# Reshaping a minibinder against a bacterial cyclase

The target was a bacterial cyclase: MPRIVITHAVQDVDRWLWGKTERPAGLPGATEVTDLVALDGSRHAAVMFDIDDLEAFKALLSSVPPEMAAQAESHGVIMPMTVYVEA

The starting minibinder was: SKYMSKEEFEKEGEKAEKWLKENGKDVDEFEKLMESMREIAEKLGPKNYSAAFVVVYYVYFILLLPQ

Backbone model:
Amino acid sequence: MPRIVITHAVQDVDRWLWGKTERPAGLPGATEVTDLVALDGSRHAAVMFDIDDLEAFKALLSSVPPEMAAQAESHGVIMPMTVYVEA
Amino acid sequence: SKYMSKEEFEKEGEKAEKWLKENGKDVDEFEKLMESMREIAEKLGPKNYSAAFVVVYYVYFILLLPQ
């Protein structure tokens, strides 16, 4: 099962961590979910998880309505979002 | 590995919508994203609802909502 890491900048690390506690627990559909922050305290965060079908994940992610992608940018998520897969 | 069924996808969506309503959040964008991912998952086949919900949750709850 491929392991995925998604990284992106955030406007505020503390707000990012607070949001984690203010949303439904877990990441339904994925396993071994881990949240990460930059060790040096910079405004970068990551989420790591296992997913079964990498190509399906890529197709679904690319099909997110453009309006929502633009909303993420306008709300302080700093693009680009970088996706890593286990080699 | 375990795949989320279509039924489980819809139940997780309903749980998330209930949470949004209970926390005073608008559900319109969440519902749009659910519909988009549902449509694609149906075309890709029954093994793809897990990935579909991961995308819904990541985009909405991880990227959009904390802002």
């Amino acid at each position: 099962m491929p392991r995925i890491v998604i990284t992106h900048a955030v406007q505020d690390v503390d707000r990012w961590l607070w949001g984690k506690t203010e949303r439904p627990a877990g990441l339904p559909g994925a396993t071994e979910v881990t949240d990460l922050v930059a060790l040096d305290g910079s405004r970068h965060a990551a989420v790591m998880f296992d997913i079964d079908d990498l190509e399906a994940f890529k197709a679904l992610l690319s099909s997110v309505p453009p309006e929502m992608a633009a909303q993420a940018e306008s709300h302080g998520v700093i693009m680009p979002m970088t996706v890593y897969v286990e080699a | 590995s375990k795949y989320m069924s279509k039924e489980e996808f819809e139940k997780e969506g309903e749980k998330a919508e209930k949470w949004l309503k209970e926390n005073g959040k608008d559900v319109d964008e969440f519902e749009k994203l659910m519909e988009s991912m549902r449509e694609i998952a149906e075309k890709l086949g029954p093994k793809n609802y897990s990935a579909a919900f991961v995308v819904v949750y990541y985009v909405y709850f991880i990227l959009l909502l904390p802002q």

All structures and effects on binding described here were predicted by computer, not measured in a laboratory.

## Around target P24, L60 and V77

Round 1 tried S36H+Y57F. Binder S36 touched target P65, while binder Y57 lay against target R23, P24, L27 and P28 and hydrogen-bonded to the backbone of P24 and G26. Predicted affinity rose, and the pair became the baseline. H36 gained a hydrogen bond to the backbone of target S63, while F57, lacking a hydroxyl, lost its hydrogen bonds but kept most of its packing. Either change could have supplied the benefit.

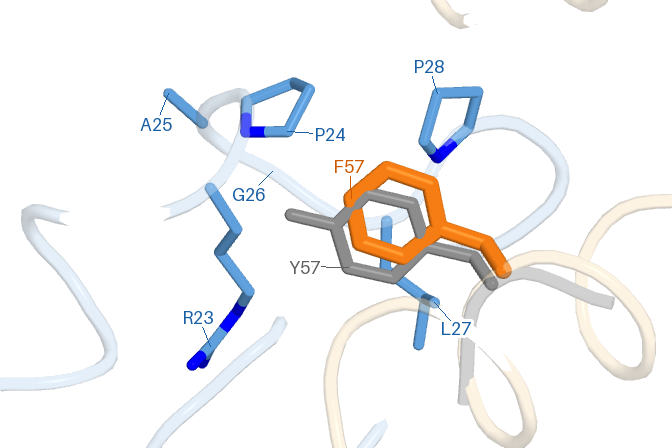
Y57F beside target P24, G26, L27 and P28, with the old side chain gray, the new one orange and target residues blue. Dashes in these pictures mark polar contacts in a single prediction; only those that persist from model to model count as bonds in the text.

Round 2 combined I40V+L63Y. Binder I40 rested on target L60, and binder L63 on target V77 and M81. The pair underperformed in silico and was dropped. V40 touched target L60 and S63, and Y63 added target H8 and M79. Despite its greater reach, tyrosine may have been too bulky or polar there.

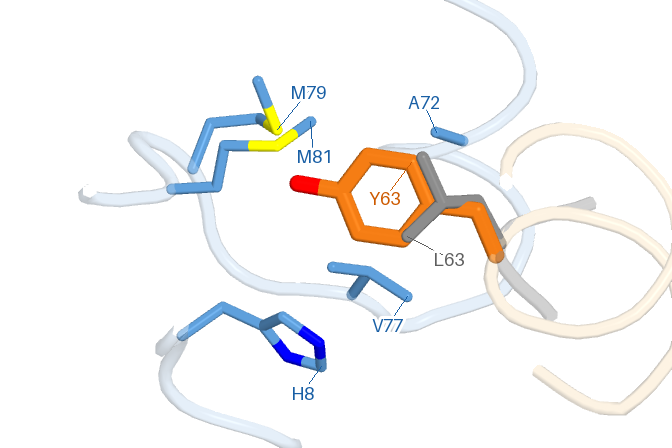
L63Y among target H8, V77, M79 and M81.

Round 3 tested I40V+P46I, pairing the same change beside target L60 with one at a loop proline that had no stable target contact. Predicted affinity increased sharply, and both changes were kept. V40 again touched target L60 and S63, while I46 settled against target A56 and L60. Covering that hydrophobic patch plausibly helped, although P46I was never tested alone.

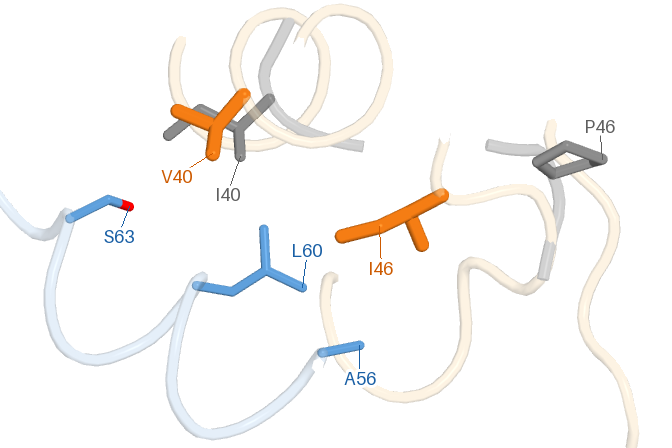
I40V+P46I with target A56, L60 and S63.

Round 4 made H36N+I62T. Binder H36 by now hydrogen-bonded to both the backbone and side chain of target S63, and binder I62 leaned on target W16 and R23. Predicted affinity fell steeply, so the baseline stood. N36 touched only target P65, and T62 only W16. Lost hydrogen bonds and a smaller, more polar residue at 62 could both have contributed.

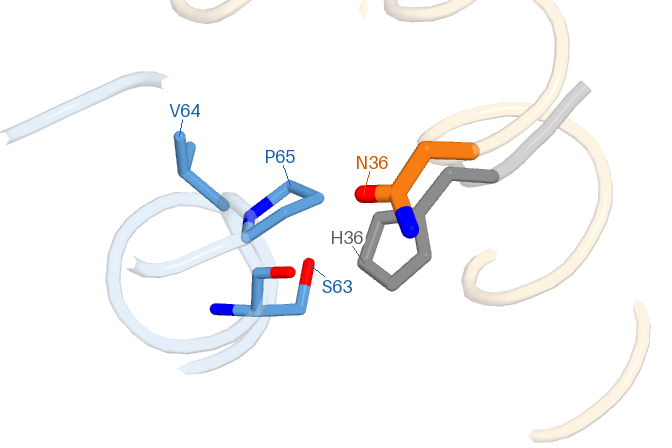
H36N next to target S63, V64 and P65.

Round 5 introduced A16H in the binder's first helix, where alanine made no consistent contact with the target. It outperformed the baseline in silico and was carried forward. H16 reached target P24, probably because its ring could span a gap that a methyl group could not.

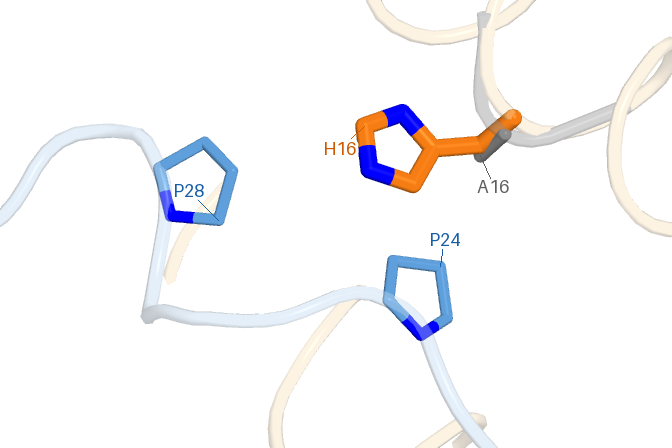
A16H near target P24 and P28.

## The third helix at target W16 and R23

In round 6, the changes were F61G+I62L. Binder F61 lay against target R23 and P24, and I62 against target W16 and R23. The pair was predicted to be very harmful and was discarded. G61 only grazed R23, and L62 exchanged R23 for target V77. Glycine removes the aromatic surface and tends to loosen helices, but leucine's different branching may also have mattered.

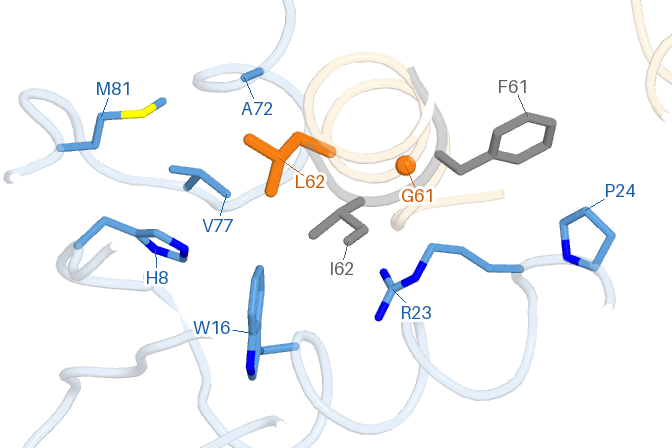
F61G+I62L with target W16, R23, P24 and V77.

Round 7 tried S50A+I62A, replacing a serine that touched target G29 and the isoleucine on target W16 and R23. This design underperformed badly in silico and was set aside. A50 still touched G29, but A62 lost R23, and binder F57 and F61 lost target P24. The pattern suggested that I62 supported the surrounding packing, though it was never changed alone.

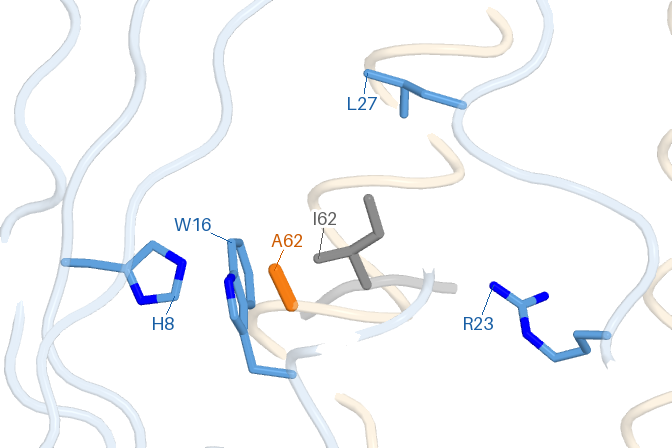
I62A facing target H8, W16, R23 and L27.

## The second helix and the loops

Round 8 placed K32R at a binder position with no lasting target contact. It was predicted to be harmless but no improvement, and was not kept. R32 formed a salt bridge with target E67, perhaps worth little because water competes well for surface charges.

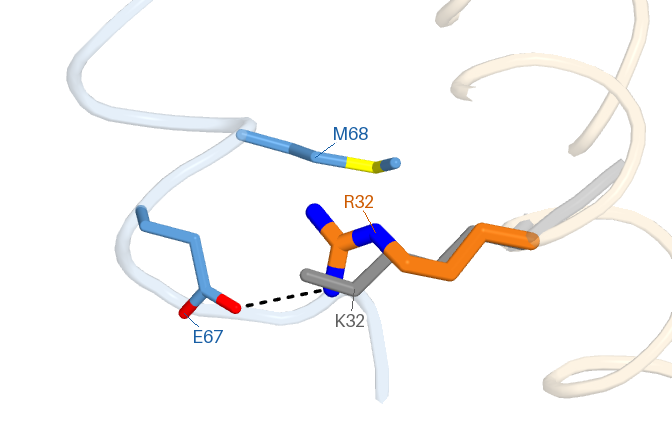
K32R alongside target E67 and M68.

Round 9 brought I46M+F53L. Binder I46 covered target A56 and L60, and binder F53 sat on target P28. Predicted affinity decreased, and neither change was retained. Both new residues kept those partners, but binder F57 lost target G26 and L27, amid other shifts. Flexible methionine and nonaromatic leucine may have fitted the same surfaces less snugly.

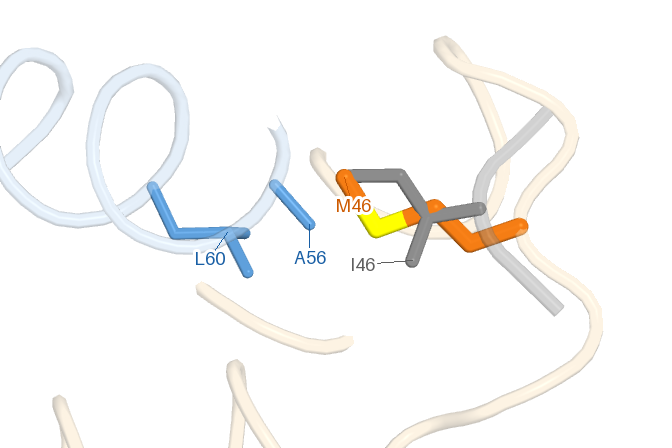
I46M against target A56 and L60.

Round 10 shortened the binder's terminal side chain, which touched target H75, with Q67N. Predicted affinity held about level, and Q67 stayed. N67 left H75 and merely brushed target R15 and E22, suggesting that the terminal contact contributed little.

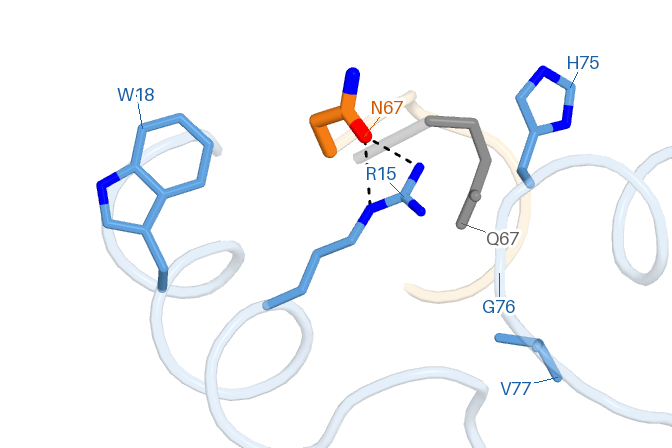
Q67N near target R15, H75 and V77.

Round 11 tested N48Y, at a loop residue in glancing contact with target D52. Predicted affinity fell sharply, and the change was rejected. Y48 found no stable partner on the target, and the contacts did not explain so large a loss.

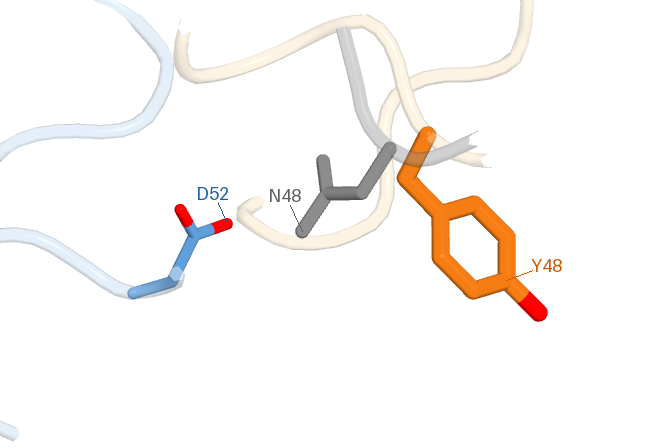
N48Y beside target D52.

Round 12 replaced the same asparagine near target D52, this time with N48D. Predicted affinity was essentially unchanged, as was the baseline. D48 was tolerated despite sitting close to the like charge of D52. Since aspartate resembles asparagine in shape and tyrosine does not, size or loop geometry may have mattered more than charge.

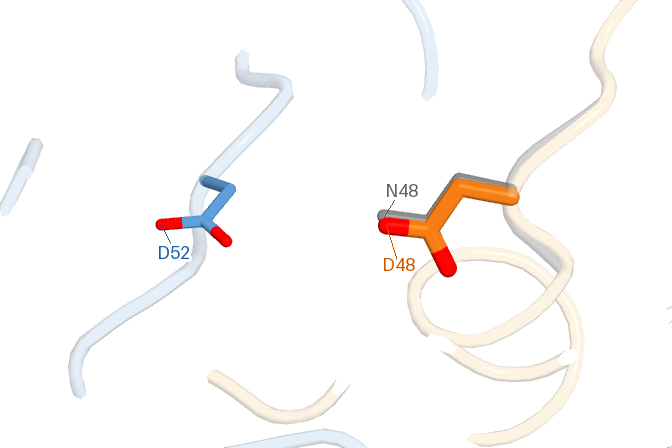
N48D beside target D52.

## Helix faces along target P24, L60 and M68

Round 13 applied H16R to the histidine resting on target P24. It was predicted to be strongly harmful, so H16 remained. R16 still touched P24, leaving no obvious explanation in the contacts. A compact ring may have suited the proline better than either tiny alanine or long, charged arginine.

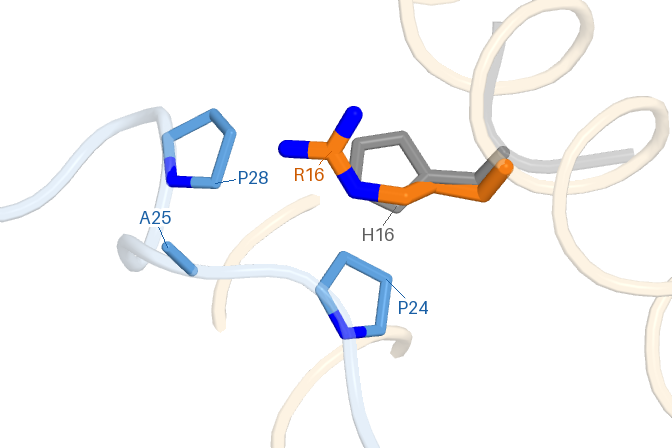
H16R with target P24, A25 and P28.

Round 14 paired A51I+L63A. Binder A51 touched target A56 and F57, and binder L63 touched target V77 and M81. Predicted affinity decreased, and the pair was dropped. The new isoleucine added target I51, D53 and L60, while A63 traded target M81 for A72. Binder H36 also lost its side-chain bond to target S63. Bulk at 51 may have shifted the binder, or alanine at 63 may have left a gap.

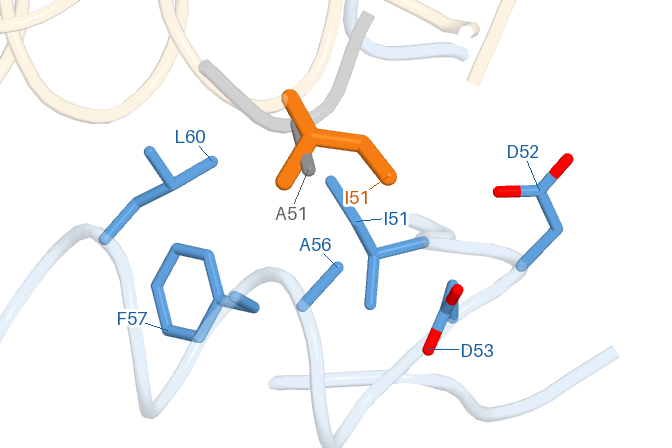
A51I among target I51, D53, A56, F57 and L60.

Round 15 made E29D, trimming a glutamate that lay against target M68. The change was predicted to be neutral and was not adopted. D29 only skimmed target M68 and Q71, so the original contact was probably dispensable.

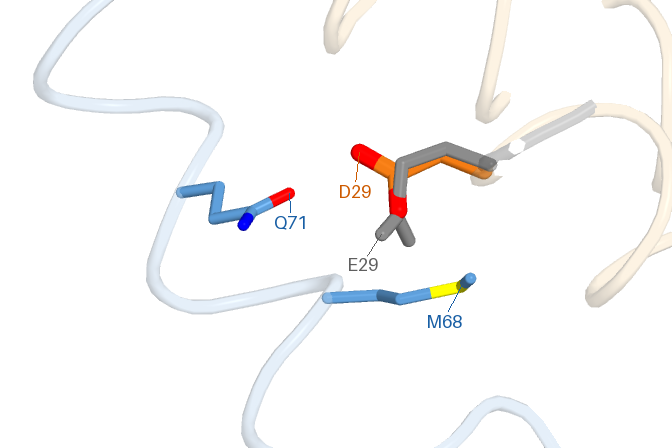
E29D near target M68 and Q71.

Round 16 tried A52I, where alanine just reached target L60. The variant underperformed in silico, and A52 stayed. I52 made fuller contact with L60, but binder H36 lost its side-chain bond to target S63, and binder M37 lost target V64. The larger residue may have wedged those neighboring contacts apart.

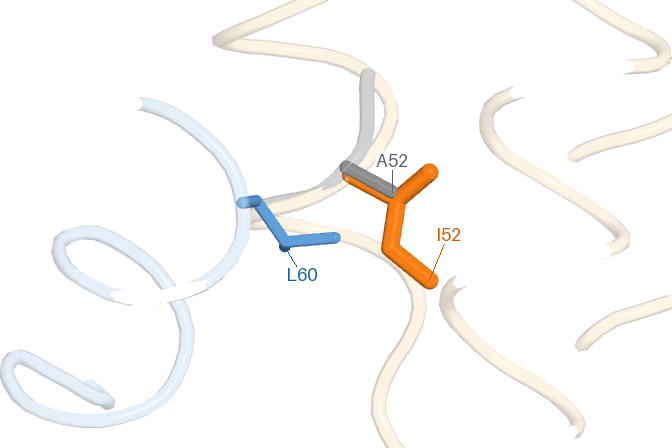
A52I against target L60.

Round 17 combined F57Y+V59F. Binder F57 lay on target P24, G26, L27 and P28, and binder V59 on target V64. Predicted affinity hardly moved, and the baseline stood. Y57 regained its hydrogen bonds to the target backbone, and F59 added target L61 and M81, while binder L63 lost M81. The changes may have offset each other, or each may have mattered little.

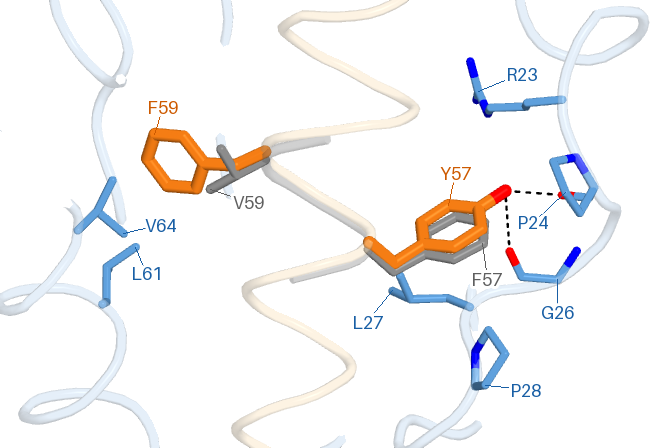
F57Y+V59F with target P24, G26, L61 and V64.

## The interface as a whole

The best design emerged from round 5 and carried A16H+S36H+I40V+P46I+Y57F. It far outperformed the starting design in silico, and its interface was predicted with confidence.

Its sequence was: SKYMSKEEFEKEGEKHEKWLKENGKDVDEFEKLMEHMREVAEKLGIKNYSAAFVVVFYVYFILLLPQ

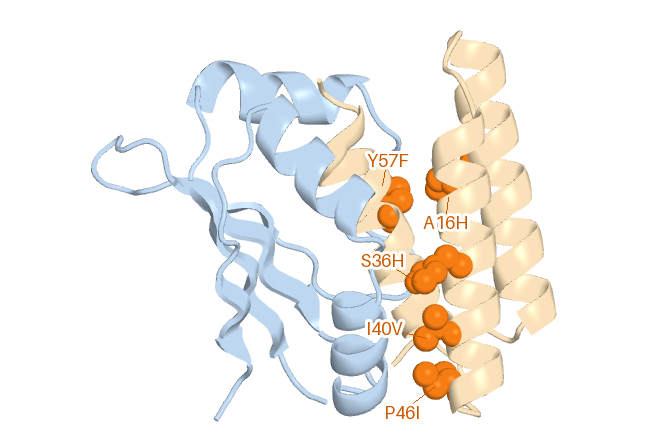
The final complex, with the target pale blue, the binder pale orange and side chains that differ from the start as orange spheres.

The predictions favored a largely hydrophobic third helix at the center of the interface. Binder V54, V55 and Y58 were never varied, but they met target residues including F49, L60 and V47, with Y58 hydrogen-bonding to target H8. Aromatic rings at binder 57 and 61 covered the target's R23 to P28 stretch. Isoleucine at 62 and leucine at 63 looked worth preserving, since every design replacing either fared worse, although always with a second change present.

Around that core, the predictions favored histidine at binder 16 against target P24, the only gain isolated by a single change. Histidine at 36, bonding to target S63, and isoleucine at 46, covering target A56 and L60, each arrived in a helpful pair.

The changes to avoid, by these predictions, were arginine at binder 16, bulky residues at 48 or 52, and possibly bulk at 51 or glycine at 61. An added salt bridge at 32 brought no clear benefit. New contacts seemed most useful when they covered nearby target surface without displacing the packing already in place.